# Substitutions in a minibinder against a Dactylosporangium thiamine phosphate synthase/TenI domain-containing protein

The target was a thiamine phosphate synthase/TenI domain-containing protein from Dactylosporangium.

Target sequence: MVTPLILFTDRRQAQRPLDEVVNRAIDGGARLVVLGEEDLPAAQRQDLADRLRVMLDGVKGRLVLAEDATAFRKCHNLDDLVAAADAGVGFATLSPIYPTRSKPGYGPPLGLAALARMALVVPVPVYALGGVDSPQRVRDCLDQGASGVAVMGAVMRAEDPARFVKELLTV

Starting binder sequence: MEEFVKALAREVRENGDITALKVLMYYIYSGKAKEEESREIVKEIRKAAEELGIDLQELKKSFFKNPEKIKEKLEEYEKR

All structures and effects on binding below are a model's predictions, plausible but not measured.

## Trial 1

The starting binder, the first template, received I28E, S38V, R39E and F64Y. I28 had touched target A116, S38 had hydrogen-bonded to Q144, R39 had formed salt bridges with D140 and D143, and F64 had touched V82. Computed binding went down sharply. No reliable pose emerged, leaving the responsible substitution unclear.

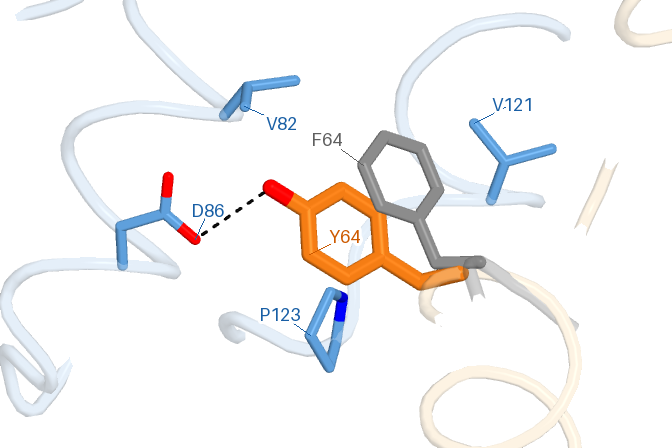
F64Y with target V82, D86, V121 and P123 (old side chain gray, new one orange, target residues blue). The close-ups each come from a single predicted structure, whose polar contacts are dashed; the text counts only contacts that most of the models share.

## Trial 2

R46E replaced an arginine in binder helix 3 that hydrogen-bonded to the target backbone at L142 and A146. The predicted effect was negative. Glutamate only grazed target L142 and G145, probably because a carboxylate cannot donate hydrogen bonds to backbone carbonyls.

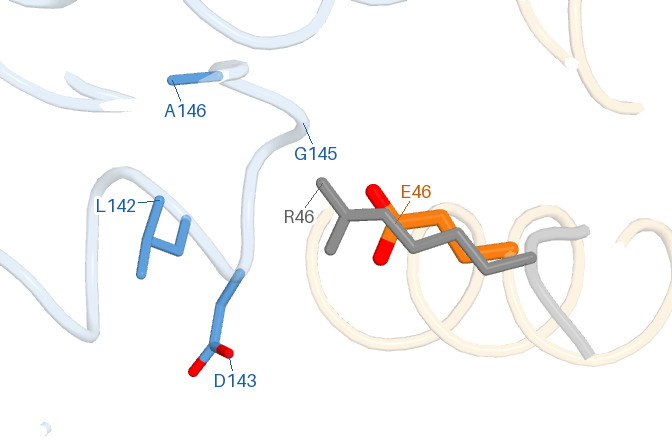
R46E with target L142, D143, G145 and A146.

## Trial 3

R46M put an uncharged side chain in place of the same backbone-bonding arginine. The variant was predicted to bind much more weakly. Methionine also made only marginal contact, and binder E35 lost its backbone hydrogen bond with target Q144. Together, the R46 variants suggested that this pose needed a hydrogen-bond donor here.

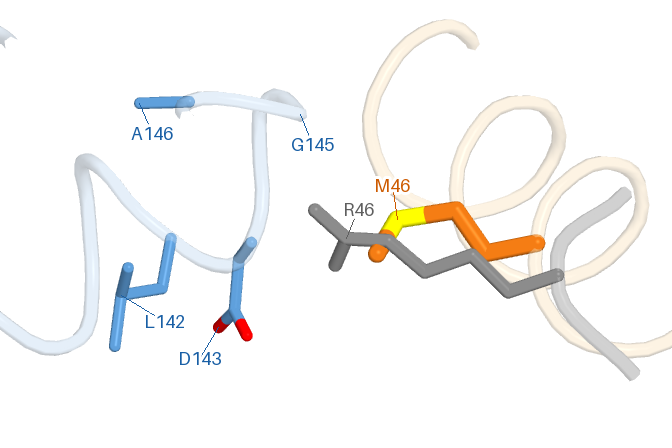
R46M with target L142, D143, G145 and A146.

## Trial 4

E35I, S38A, R46M and K61P were combined. E35 had touched target L112 and, like S38, hydrogen-bonded with Q144; R46 had bonded to L142 and A146, and K61 had rested against P123. The set was predicted to destabilize the complex greatly. The model could not place the binder reliably. R46M alone may have sufficed, although proline could also have disturbed helix 4.

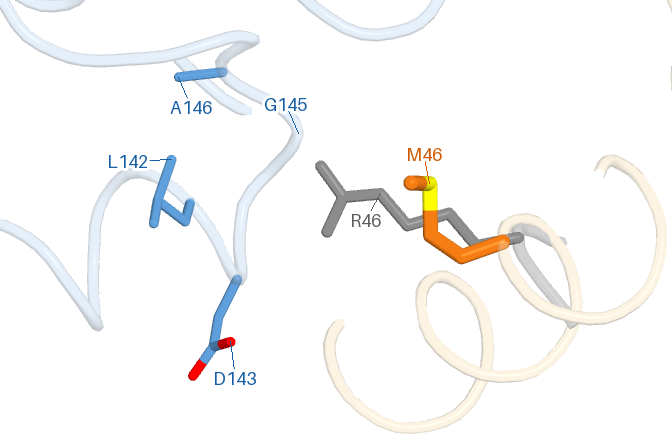
R46M with target L142, D143, G145 and A146, the variant overlaid on the template's pose.

## Trial 5

This trial introduced S38N, R39M, Q57R and F63L. The original residues had engaged, respectively, target Q144, the D140/D143 pair, the V124 backbone and V121. The predicted effect was strongly negative. With no dependable pose, the loss could not be traced to one position.

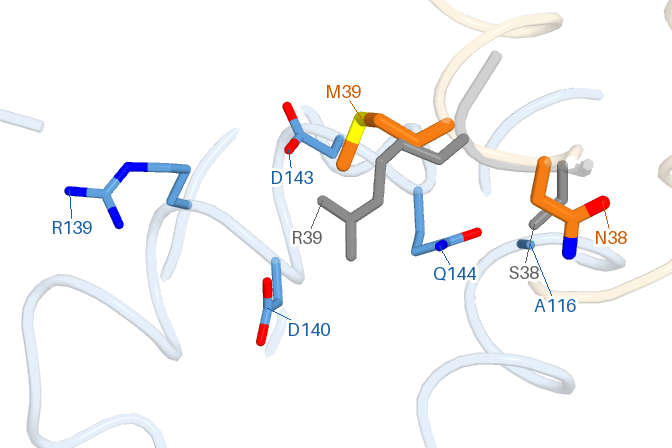
R39M and S38N with target A116, R139, D140, D143 and Q144, the variant overlaid on the template's pose.

## Trial 6

R39L exchanged the helix 3 arginine paired with target D140 and D143 for leucine. Computed binding went up, and the variant became the template. The pose shifted: L39 met target A113, binder I28 moved from A116 to R117 and V121, and binder S38 reached R117. A nonpolar residue may have let the binder settle better against the target helix, outweighing the lost salt bridges.

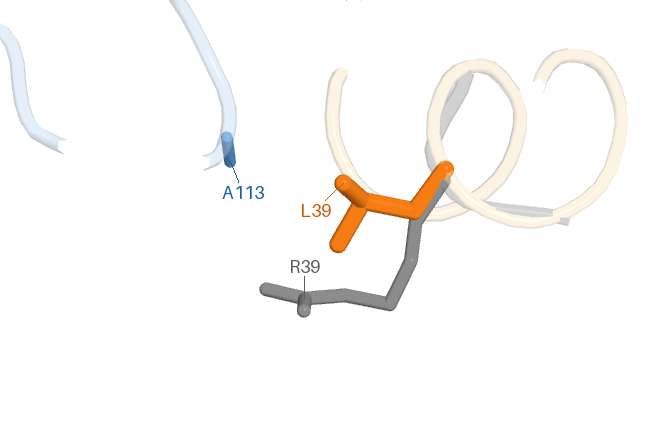
R39L with target A113, the old binder overlaid on the new pose.

## Trial 7

E35I, I45L, L56H and K60R were made together. E35 had formed a salt bridge with target R117, and I45 and L56 had touched L120. K60 had hydrogen-bonded to the A119 backbone while lying against L120, V122 and P123. The combination was predicted to be very harmful. It yielded no trustworthy pose; disruption around target L120 was one possible cause.

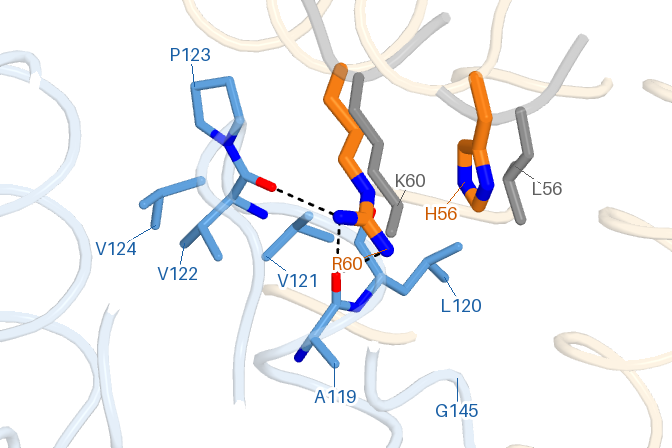
K60R and L56H with target A119 through V124 and G145.

## Trial 8

K60M removed the amine from the helix 4 lysine that bonded to target A119 and touched L120, V122 and P123. Computed binding fell steeply. Methionine retained only the L120 contact, and binder R46 lost the backbone hydrogen bonds it had made in this pose to target D143 and Q144. The amine probably anchored the side chain across this surface.

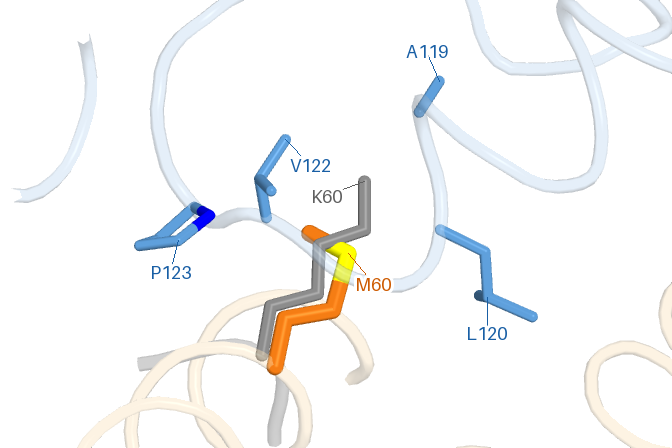
K60M with target A119, L120, V122 and P123.

## Trial 9

F64P replaced a helix 4 ring that lay against target V82, A85, D86, V122 and P123. It was predicted to destabilize the complex severely. Proline made no persistent target contact, and binder Q57 lost its hydrogen bond to the target P123 backbone. Proline probably both vacated the patch and strained the helix.

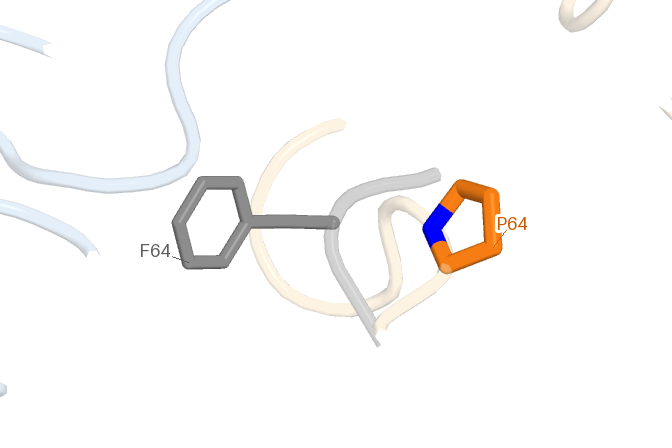
F64P, the old binder overlaid on the new pose, with no target residue near enough to draw.

## Trial 10

Y29L changed a helix 2 tyrosine that touched target V121. The binder was predicted to bind more weakly. Leucine kept V121 and added target L78, but contacts between binder I28 and target R117, and binder L56 and target L120, disappeared. The local contacts did not explain the decline, which may have reflected these other losses.

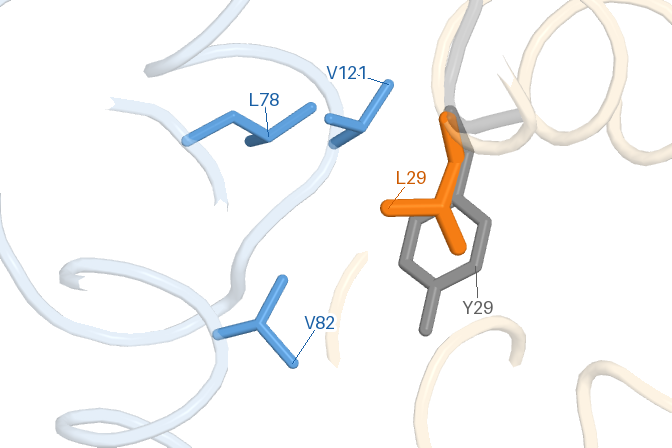
Y29L with target L78, V82 and V121.

## Trial 11

F64W enlarged the ring that met target V82, A85, D86, V122 and P123. A large negative effect was predicted. Tryptophan kept all these contacts except D86, while binder L56 lost target L120 and binder K60 lost V122. The indole may have been too bulky for helix 4 to sit closely.

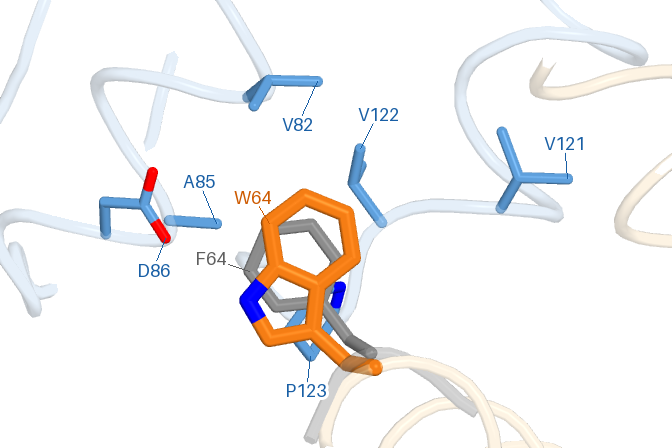
F64W with target V82, A85, D86, V121, V122 and P123.

## Trial 12

The substitutions were I28V, S38F, L39S and I45Y. I28 had touched target R117 and V121, S38 had touched R117, and L39 and I45 had met A113 and L120, respectively. Computed binding went down. In a shifted pose, F38 covered target A113, A116 and R117, but S39 only brushed D143 and Q144. Binder V42 left target L120, and binder R46 lost its backbone bonds. The rearrangement apparently cost more than it gained, with no single cause isolated.

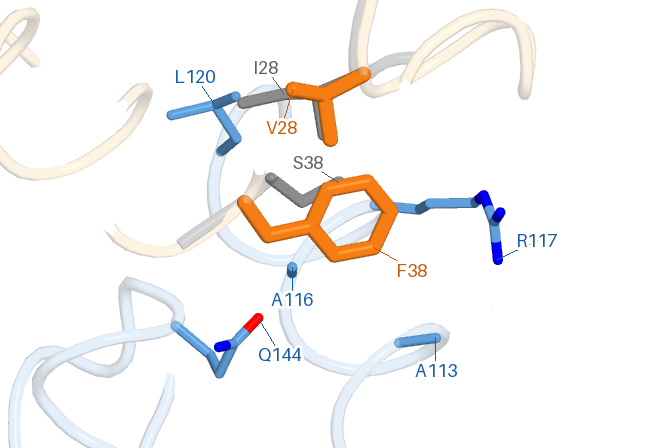
I28V and S38F with target A113, A116, R117, L120 and Q144, the old binder overlaid on the new pose.

## Trial 13

E35V, L39I, K60A and K61Y were combined. E35 had paired with target R117, L39 had touched A113, K60 had bonded to A119, and K61 had grazed P123. Much weaker binding was predicted. I39 kept target A113 and Y61 leaned on P123, but V35 lacked the salt bridge and A60 touched only P123. Losing the lysine was a plausible contributor, given trial 8.

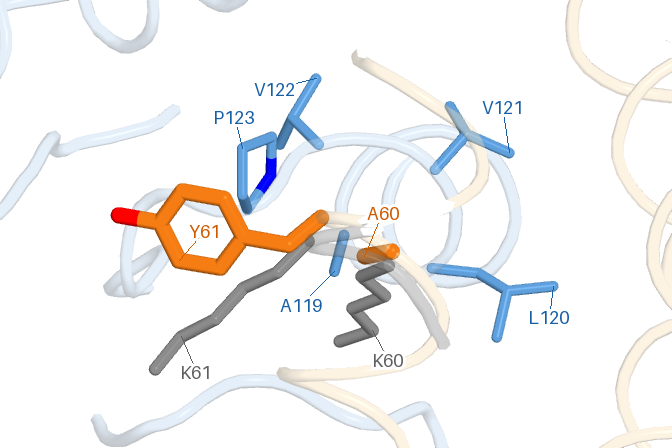
K60A and K61Y with target A119 through P123.

## Trial 14

A33Q lengthened a binder loop residue that had no persistent target contact. The substitution was predicted to be helpful and was carried into the template. Q33 itself only skimmed target R117. However, binder I28 gained a backbone hydrogen bond with R117 and contact with L120, and binder Y29 reached target L78, while binder R46 lost its backbone bonds. The benefit was probably indirect, through the seating of helix 2.

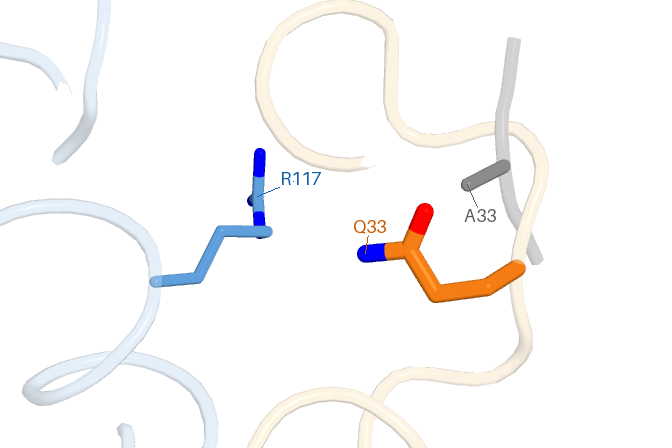
A33Q with target R117.

## Trial 15

E35D, I41V, E44A and R46K all altered helix 3. E35 had touched target A113 and A114 and paired with R117; R46 had only light contacts, and I41 and E44 no steady ones. Together they were predicted to be very harmful. D35 touched only target A113, and binder I28 and S38 also lost interactions with target R117. Aspartate may have been too short for the salt bridge, though it was not tested alone.

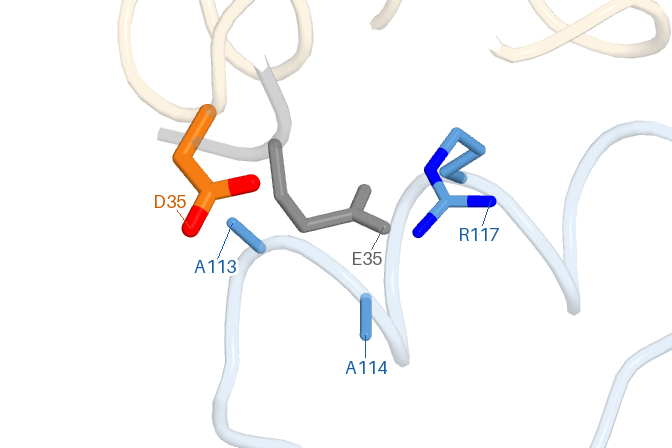
E35D with target A113, A114 and R117.

## Trial 16

Y29A, L39F, F64H and P67R were introduced together. Y29 had touched target L78 and V121, L39 had touched A113 and Q144, and F64 had covered V82, A85, D86, V122 and P123. P67 had no steady contact. The variant was predicted to bind more tightly and became the template.

A29 kept target V121, and F39 added L112. H64 retained V82, A85 and P123 and hydrogen-bonded to D86, while R67 bonded to the V121 backbone. Binder I28 lost several contacts. The new polar bonds and the larger residue at 39 could each have helped, but their contributions were not separated.

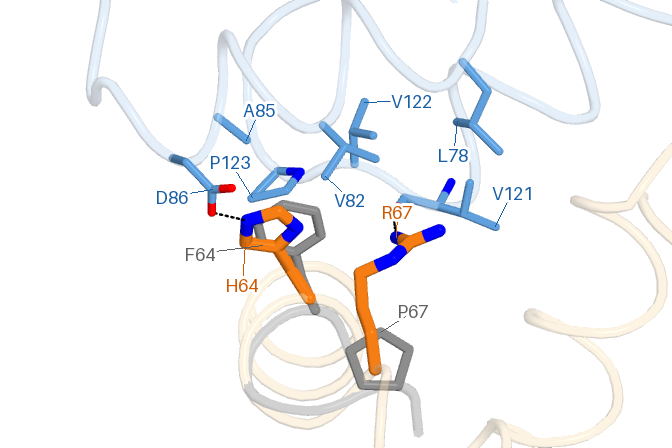
F64H and P67R with target L78, V82, A85, D86, V121, V122 and P123.

## Trial 17

Q57N shortened a helix 4 glutamine that hydrogen-bonded to the target P123 backbone. Computed binding was essentially unchanged, and the template kept Q57. Asparagine made no lasting contact, suggesting that this bond contributed little.

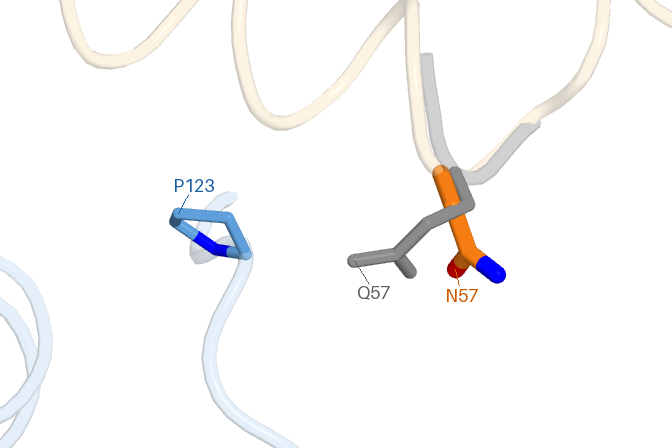
Q57N with target P123.

## Trial 18

K60E reversed the charge of the lysine that bonded to target A119 and touched L120, V122 and P123. The predicted effect was negative. Glutamate preserved the packing but lost the hydrogen bond, and binder Q57 lost its bond to target P123. As with methionine, the missing donor was the likely cause.

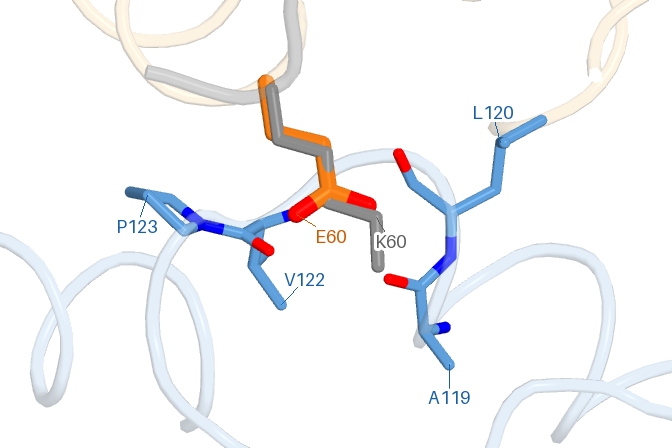
K60E with target A119, L120, V122 and P123.

## Final design and the target's preferences

The best design came from trial 16 and carried Y29A, A33Q, R39F, F64H and P67R relative to the start. It was predicted to bind far more tightly than the starting binder, with a confidently modelled interface.

Final binder sequence: MEEFVKALAREVRENGDITALKVLMYYIASGKQKEEESFEIVKEIRKAAEELGIDLQELKKSFHKNREKIKEKLEEYEKR

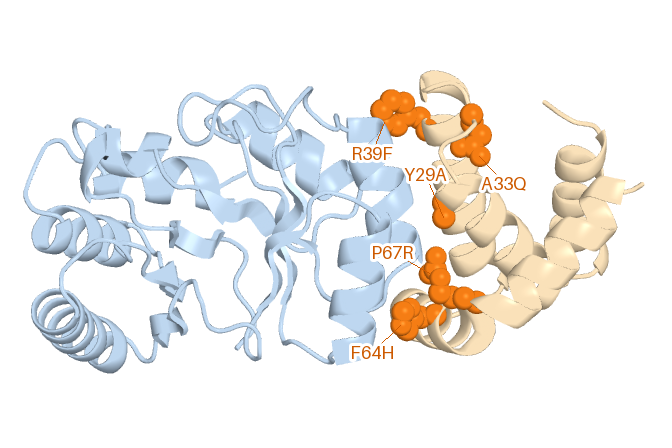
The final complex, with the target pale blue, the binder pale orange and side chains differing from the start as orange spheres.

The predictions favored nonpolar coverage of the target helix from L112 to V121. Binder M25, A29 and F63 met target V121, V42 and I45 met L120, and I28 and S38 engaged R117. At binder position 39, leucine near target A113 was preferred to the salt-bridging arginine, and phenylalanine served in the best design. Glutamine was favored over alanine at loop position 33.

They also favored hydrogen-bond donors facing the target backbone, most clearly binder K60 at target A119. Binder R67 at target V121 fitted this pattern but was not tested alone. Binder R46 mattered in the starting pose, although its bonds were later lost, and Q57 appeared dispensable. Binder position 64 suited a medium-sized ring against target V82, A85 and P123, with histidine also bonding to D86.

The predictions argued against methionine or glutamate at binder position 60, or at 46 in the starting pose, as well as proline or tryptophan at 64 and leucine in place of Y29. Every variant that replaced E35 also fared poorly, though always alongside other substitutions.